# Side-chain changes in a minibinder against Stage V sporulation protein G

The target was Stage V sporulation protein G from Halanaerobium.

Target sequence: MKITDVRVFPVDINGSLVRAYATVTFDDAFVIREMRVIEGKNGTFLSMPSRRKRNGNYQDICFPISAKLRDLMENEVLEKFNGLLESA

Starting minibinder: GPDEAQVDIRVDEDLDNRVHLSVYRPPGVRLSDDAKVSATVRKPDGSSFPIRETVTRDELARRLSEELGVPLEDVQEQLAEPDGPGRLTFRLAR

Predicted complex (target, then binder):
Amino acid sequence: MKITDVRVFPVDINGSLVRAYATVTFDDAFVIREMRVIEGKNGTFLSMPSRRKRNGNYQDICFPISAKLRDLMENEVLEKFNGLLESA
Amino acid sequence: GPDEAQVDIRVDEDLDNRVHLSVYRPPGVRLSDDAKVSATVRKPDGSSFPIRETVTRDELARRLSEELGVPLEDVQEQLAEPDGPGRLTFRLAR
Repeated sequence: MKITDVRVFPVDINGSLVRAYATVTFDDAFVIREMRVIEGKNGTFLSMPSRRKRNGNYQDICFPISAKLRDLMENEVLEKFNGLLESA
Repeated sequence: GPDEAQVDIRVDEDLDNRVHLSVYRPPGVRLSDDAKVSATVRKPDGSSFPIRETVTRDELARRLSEELGVPLEDVQEQLAEPDGPGRLTFRLAR
């Protein structure tokens, strides 16, 4: 699988740790939407699309099944996100 | 063997002290509650450690609960989930 497009949409939502929404397209054929760039204690990280469960926890609904692919997706999204911040 | 799984575990902590627990396992493999598991855990501060011995899923859950300061039941539920990682809603004990 090859990442063929990455889009990042910065947001400023009061009371939210979400800094951006993102999409990733694989092989010009499959897109994952509703990924989020989240402010964390050790920097920003990428969060997958998820649903809220009745107990208040969340379960990812679309996600990479390998740590290597997850890191690749995250690095691509965060690189683009940080690039947008620098252009300001 | 056939009852063993190698997993990678990533832990992120957001600024609201919620734990984002990701468990990566071979495609199509579900962790049965009797499965033997070896793991590498990446903690929120960027450090990582291996669980070098093969342990049961329940033992893994106990170790994660103690190390991360999150309720055991929620770690057990996350490890049992067939469809992948999730986000646990807890304050970390520090």

Every structure and every verdict on binding here was computed from a model, and none was measured.

## 1. Asp14 to Val and Glu77 to Tyr

Were the binder to take on Asp14 to Val and Glu77 to Tyr, the predicted result would be a large loss of binding. In the starting design, Asp14 lay against target Leu17 and Phe45, while Glu77, in the binder's second helix, formed a salt bridge with target Lys53 and a hydrogen bond with Asn55. The variant, lacking both carboxylates, could not be placed reliably, and neither change could be blamed alone. The starting design remained the incumbent.

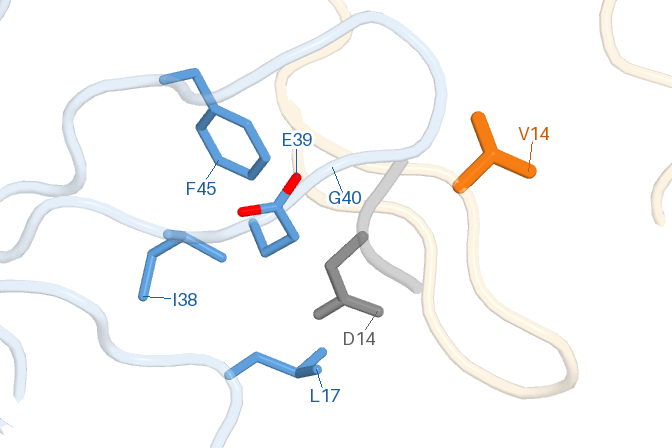
Asp14 to Val, overlaid on the earlier pose near target Leu17 and Phe45, with the old side chain gray, the new one orange and target residues blue. These views use one predicted model apiece and draw its polar contacts as dashes; a bond that most other predictions lack is treated as absent in the text.

## 2. Tyr24 to His and Pro44 to Leu

The modeled interface with Tyr24 to His and Pro44 to Leu was likely far worse than the incumbent's. From the binder's second strand, Tyr24 had covered target Ile65, Ser66, Ala67 and Arg70 and hydrogen-bonded to that arginine; Pro44 only grazed target Asn42. Shrinking the well-engaged ring seemed the likelier cause, but the changes were not separated and no dependable pose emerged.

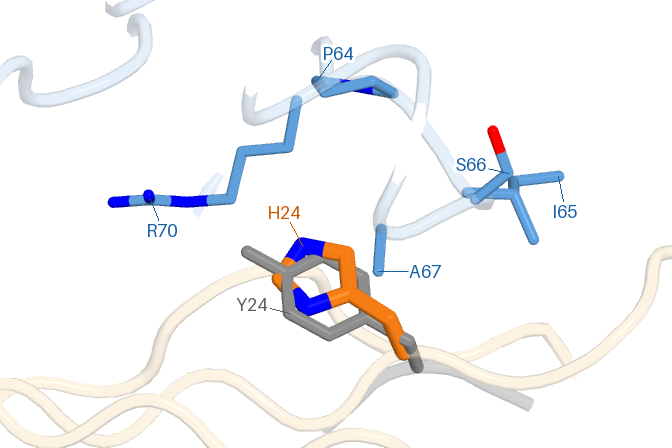
Tyr24 to His beside target Ile65, Ser66, Ala67 and Arg70.

## 3. Asp74 to Asn

Asp74 to Asn rendered the binder neither more nor less potent in the prediction. Acid and amide alike hydrogen-bonded from the second helix to target Asn57, suggesting that this contact needed no charge. The change was not kept.

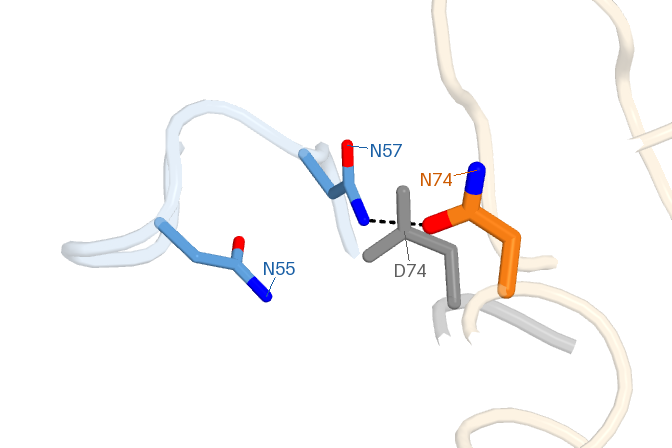
Asp74 to Asn near target Asn55 and Asn57.

## 4. Pro85 to Phe

With Pro85 to Phe, the binder was predicted to hold the target about as firmly. The loop proline had rested on target Phe63, whereas the larger ring merely brushed Phe63 and Ile65. Binder Leu15 also lost its backbone hydrogen bond to target Glu39. The added hydrophobic surface found little to cover, and the incumbent stood.

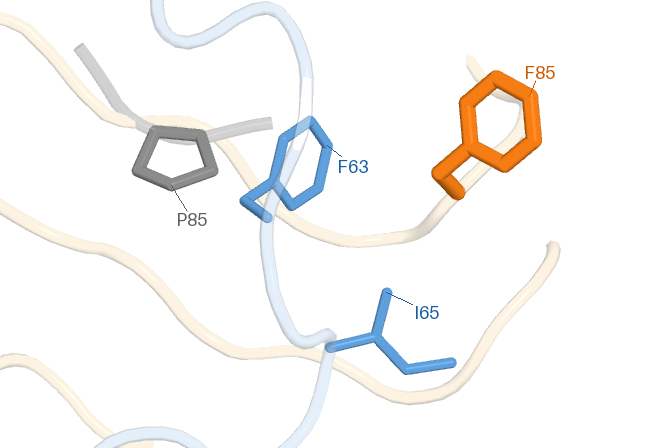
Pro85 to Phe near target Phe63 and Ile65, with the old binder overlaid on the new pose.

## 5. Asp14 to Leu

For predicted binding, Asp14 to Leu was harmful. The aspartate's neighbors on the target, Leu17 and Phe45, might seem to invite a hydrophobic partner, yet the variant had no trustworthy bound arrangement to explain the loss. Together with the earlier valine variant, it hinted that this first-strand position disfavored branched aliphatic side chains.

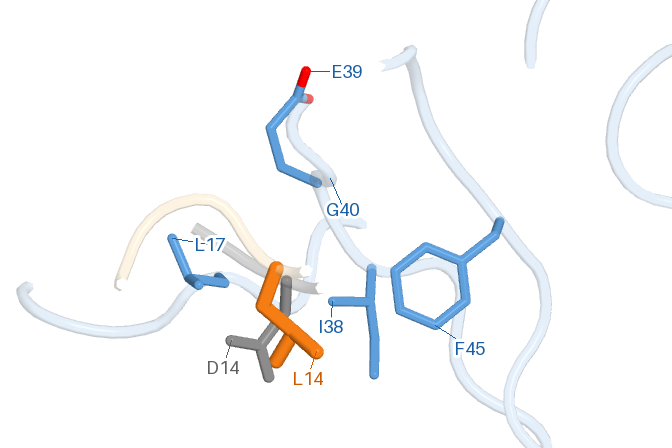
Asp14 to Leu near target Leu17, Ile38 and Phe45.

## 6. Arg10 to Lys

Were the binder to take on Arg10 to Lys, a loss of binding would be expected. On the first strand, Arg10 had formed salt bridges with target Asp71 and Glu74 and leaned against target Arg70 despite their like charges. Lysine kept the Glu74 bridge and the nearby like charge, but lost the Asp71 bridge and the packing. It probably bore the repulsion with less compensation.

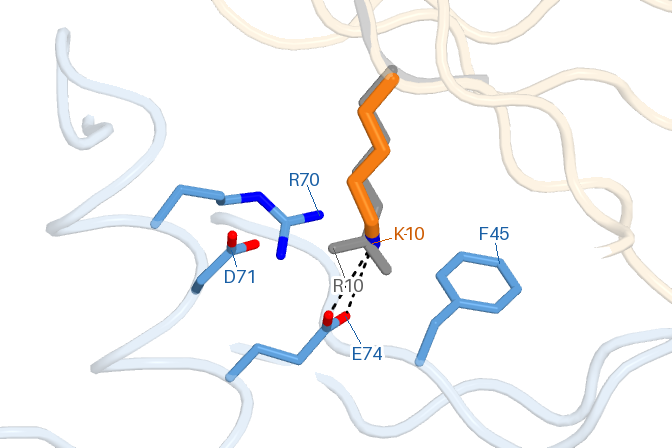
Arg10 to Lys facing target Arg70, Asp71 and Glu74.

## 7. Asp8 to Phe and Thr89 to Asn

The computed interface with Asp8 to Phe and Thr89 to Asn was likely about equal to the incumbent's. Thr89, on the fifth strand, had only skimmed the target, whereas asparagine settled against target Asp60 and formed hydrogen bonds, including one between backbones. However, binder position 8 lost its contact with target Ala67, and binder Glu77 its bridge to target Lys53. Gains and losses may have canceled, and neither change was retained.

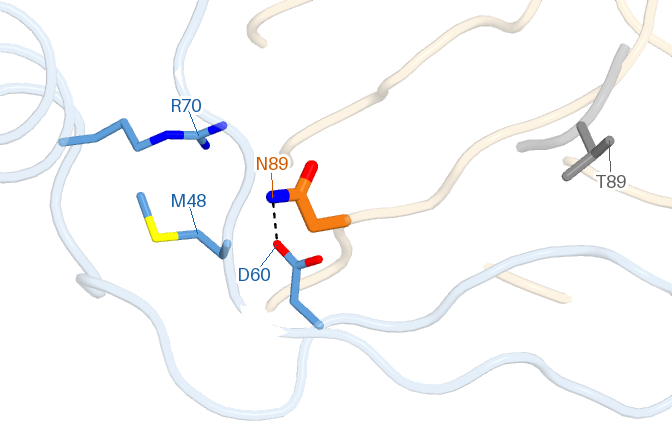
Thr89 to Asn near target Met48, Asp60 and Arg70, with the old binder overlaid on the new pose.

## 8. Asp14 to Asn and Arg87 to Met

Asp14 to Asn with Arg87 to Met left the binder's predicted potency about the same. Asn14 still touched target Leu17, though no longer Phe45. On the fifth strand, Met87 preserved the arginine's packing against target Tyr58 and added a backbone hydrogen bond to it. A small polar residue thus seemed acceptable at binder position 14, but the pair was not adopted.

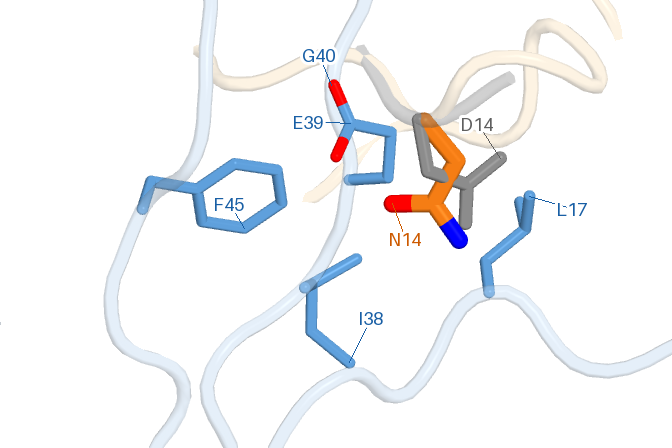
Asp14 to Asn near target Leu17 and Phe45.

## 9. Glu13 to Gln and Tyr24 to Ile

With Glu13 to Gln and Tyr24 to Ile, the modeled binder held the target less firmly. Glu13 had engaged target Lys41 through packing, a backbone hydrogen bond and a salt bridge. Glutamine could not supply that charge, and isoleucine lacked the ring and hydroxyl that Tyr24 presented to the target around Arg70. Either loss could have mattered; the variant's placement was too uncertain to say.

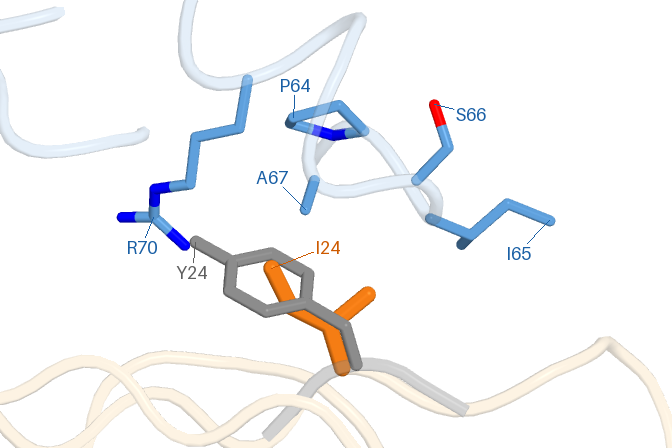
Tyr24 to Ile beside target Ile65, Ser66, Ala67 and Arg70.

## 10. Pro44 to Glu and Asp45 to Ala

For computed binding, Pro44 to Glu with Asp45 to Ala was inconsequential. Glu44 reached target Asn42 and hydrogen-bonded to its backbone, while Ala45, like the aspartate, made only glancing contact there. A bond from this peripheral loop may have been worth little more than the bonds to water it replaced. The incumbent stayed.

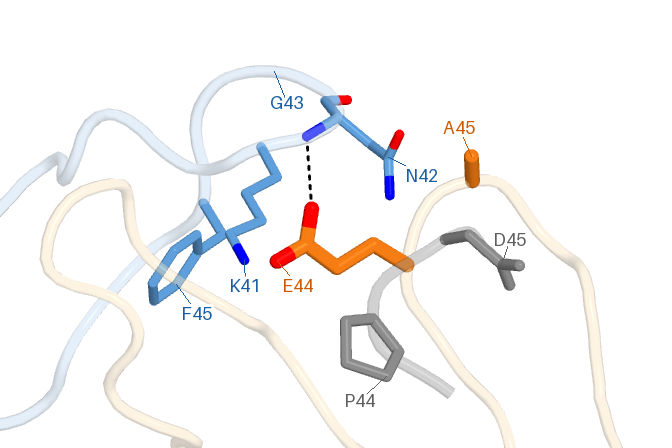
Pro44 to Glu and Asp45 to Ala near target Lys41 and Asn42, with the old binder overlaid on the new pose.

## 11. Arg10 to Ile

Were the binder to take on Arg10 to Ile, essentially no change in binding would be predicted. Isoleucine surrendered the salt bridges to target Asp71 and Glu74 but still lay against Arg70. Unlike lysine, it preserved the packing and removed the like charge, which plausibly offset the lost bridges. The binder kept its arginine.

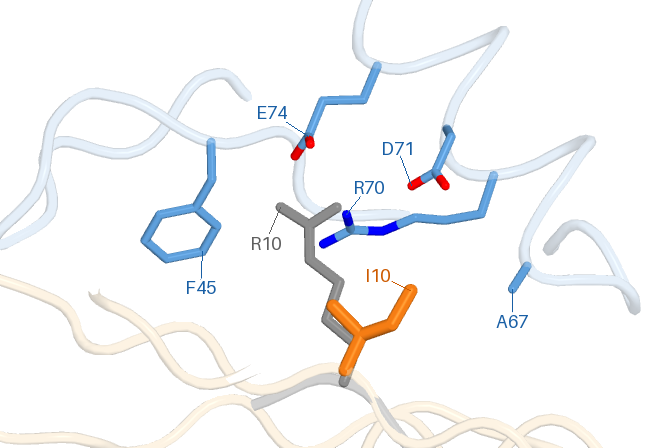
Arg10 to Ile facing target Arg70, Asp71 and Glu74.

## 12. Leu15 to Arg and Arg87 to Leu

The modeled interface with Leu15 to Arg and Arg87 to Leu was likely worse than the incumbent's. In its loop, Arg15 gained a salt bridge to target Glu39 but gave up the leucine's contact with target Leu17. Binder Leu87 met target Phe63 instead of Tyr58. The new ion pair apparently did not repay the altered packing, though the cost could not be assigned to either site.

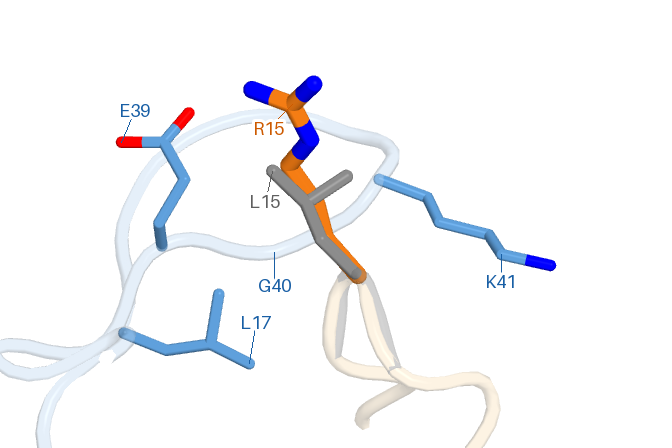
Leu15 to Arg beside target Leu17, Glu39, Gly40 and Lys41.

## 13. Glu77 to Arg and Leu88 to Phe

Glu77 to Arg with Leu88 to Phe rendered the binder less potent in the prediction. Reversing the charge that had paired with target Lys53 could have turned attraction into repulsion. Binder Leu88 had no persistent target contact, but a bulkier residue there might also have interfered. Without a reliable pose, both explanations remained conjecture.

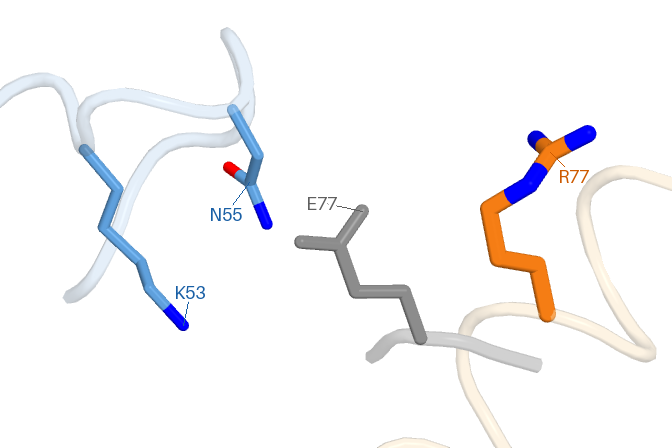
Glu77 to Arg near target Lys53 and Asn55.

## 14. Arg87 to Ser

With Arg87 to Ser, the binder was predicted to hold the target more firmly. Arginine had simply rested on target Tyr58. Serine made hydrogen bonds with target Gln59 and Asp60, including a backbone-to-backbone bond with the latter. Binder Thr89 also paired its backbone with target Tyr58, and binder Glu77 gained a hydrogen bond to target Asn57.

The small polar side chain probably let the fifth strand lie closely along the target's strand, so that its benefit spread to its neighbors. This variant became the incumbent.

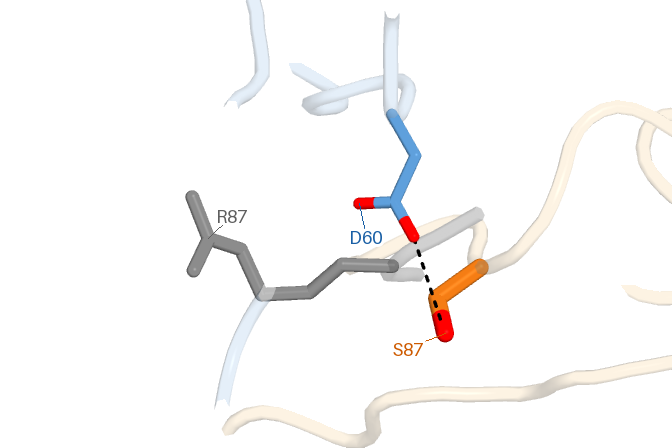
Arg87 to Ser beside target Asp60, with the old binder overlaid on the new pose.

## 15. Tyr24 to Trp and Phe90 to Leu

For predicted binding, Tyr24 to Trp with Phe90 to Leu was very harmful. Tryptophan covered the same target residues as tyrosine, and binder position 90 stayed at the fringe of target Asn57, so local contacts explained little. Elsewhere, despite some added packing, binder Leu15 lost its backbone bond to target Glu39, and binder Glu77 its hydrogen bonds to target Asn55 and Asn57. Either change might have shifted how the binder sat, and both were discarded.

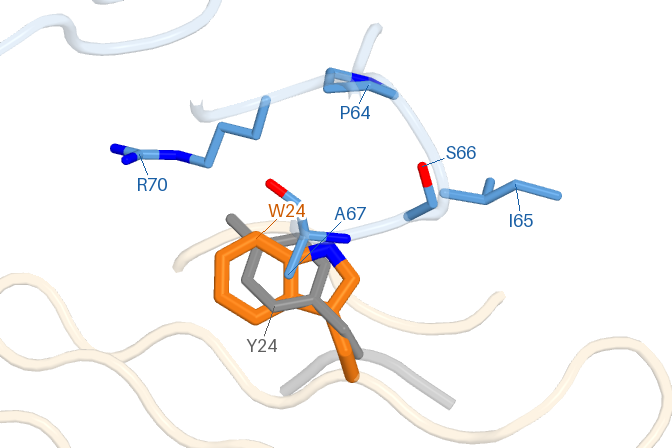
Tyr24 to Trp beside target Ile65, Ser66, Ala67 and Arg70.

## 16. Asp12 to Asn and Arg91 to Pro

Were the binder to take on Asp12 to Asn and Arg91 to Pro, the computed result would be improved binding. On the first strand, Asn12 lay against target Phe45 as aspartate had. On the fifth, Pro91 lightly touched target Asn57, where arginine had made no lasting contact.

Larger differences appeared elsewhere: binder Pro85 settled onto target Phe63 and Ile65, and binder Arg94 hydrogen-bonded to target Asn57. Meanwhile, binder Arg10 lost its bridge to target Glu74, and Ser87 a hydrogen bond to target Asp60. The benefit seemed indirect and could not be credited to either change alone. Both passed into the new incumbent.

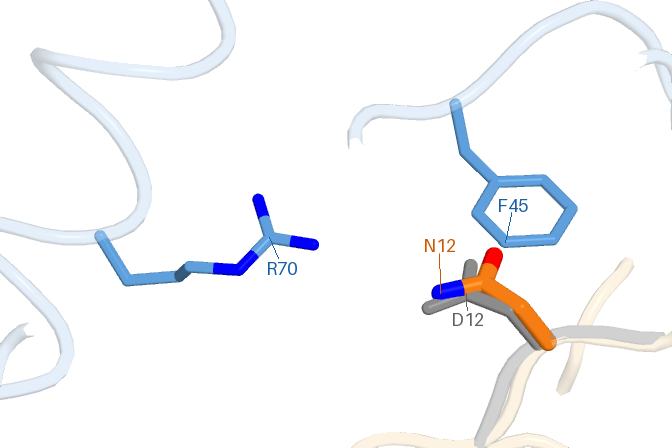
Asp12 to Asn near target Phe45 and Arg70.

## 17. Arg10 to Leu

The modeled interface with Arg10 to Leu was likely on a par with the incumbent's. Leucine exchanged the remaining salt bridge, to target Asp71, for packing against Arg70, and binder Pro27 gained contact with target Ile65. As with isoleucine, nonpolar contact appeared to substitute for charge pairing without surpassing it. The change was not carried forward.

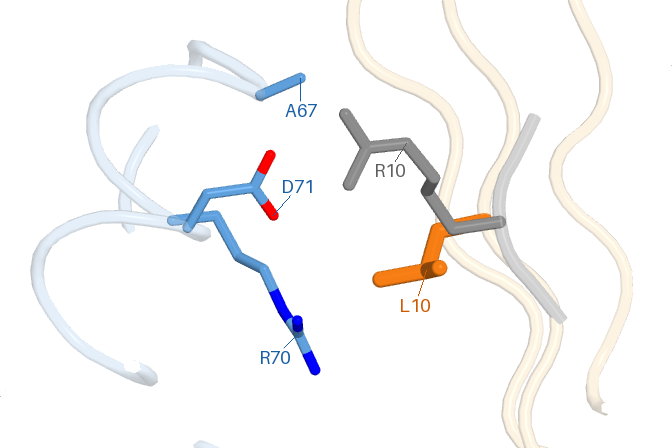
Arg10 to Leu facing target Ala67, Arg70 and Asp71.

## 18. Pro85 to Phe

Pro85 to Phe, now made alongside Asn12, Ser87 and Pro91, rendered the binder more potent in the prediction. The residue gave up proline's packing on target Phe63 and Ile65 and formed a backbone hydrogen bond with target Gln59. Binder Arg25 gained packing and a backbone pairing with target Ile65, and binder Pro27 met target Ser66, although binder Asp14 lost touch with target Phe45.

The gain probably came from a rearranged backbone, since the ring itself showed no packing. The same change had been neutral in the starting design, so its value appeared to depend on the intervening changes. It was kept.

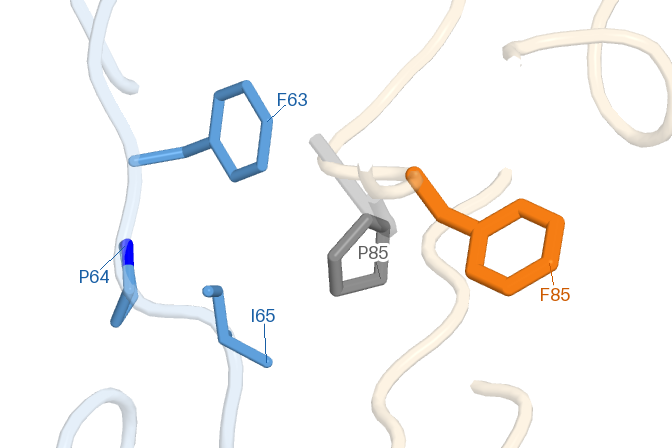
Pro85 to Phe near target Phe63, Pro64 and Ile65.

## The resulting design and the target's preferences

The best design overall carried Asp12 to Asn, Pro85 to Phe, Arg87 to Ser and Arg91 to Pro. It was predicted to bind far better than the starting design, with a confidently modeled interface.

Final sequence: GPDEAQVDIRVNEDLDNRVHLSVYRPPGVRLSDDAKVSATVRKPDGSSFPIRETVTRDELARRLSEELGVPLEDVQEQLAEPDGFGSLTFPLAR

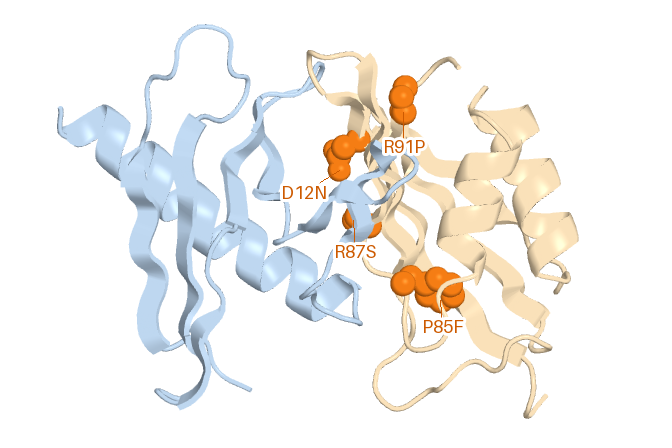
The whole final complex, with the target pale blue, the binder pale orange and side chains that differ from the start as orange spheres.

The predictions favored backbone hydrogen bonding between the binder's fifth strand and target Tyr58 to Asp60, best served by a small polar serine at binder position 87. Asn12 and Pro91 helped as a pair, and Phe85 helped only in the design that already held all three.

They also favored keeping binder Tyr24 against target Ile65, Ser66, Ala67 and Arg70, acidic residues at binder positions 13 and 77 opposite target Lys41 and Lys53, and binder Leu15 against target Leu17, though this evidence came from paired changes. Binder position 14 fared best with a small polar side chain, while position 10 accepted arginine or an aliphatic residue able to lie against target Arg70.

The changes to avoid in the binder were lysine at 10, leucine and probably valine at 14, and, less certainly, replacement of Tyr24 or Glu77. Extra contacts from the peripheral loop at 44 brought no predicted benefit.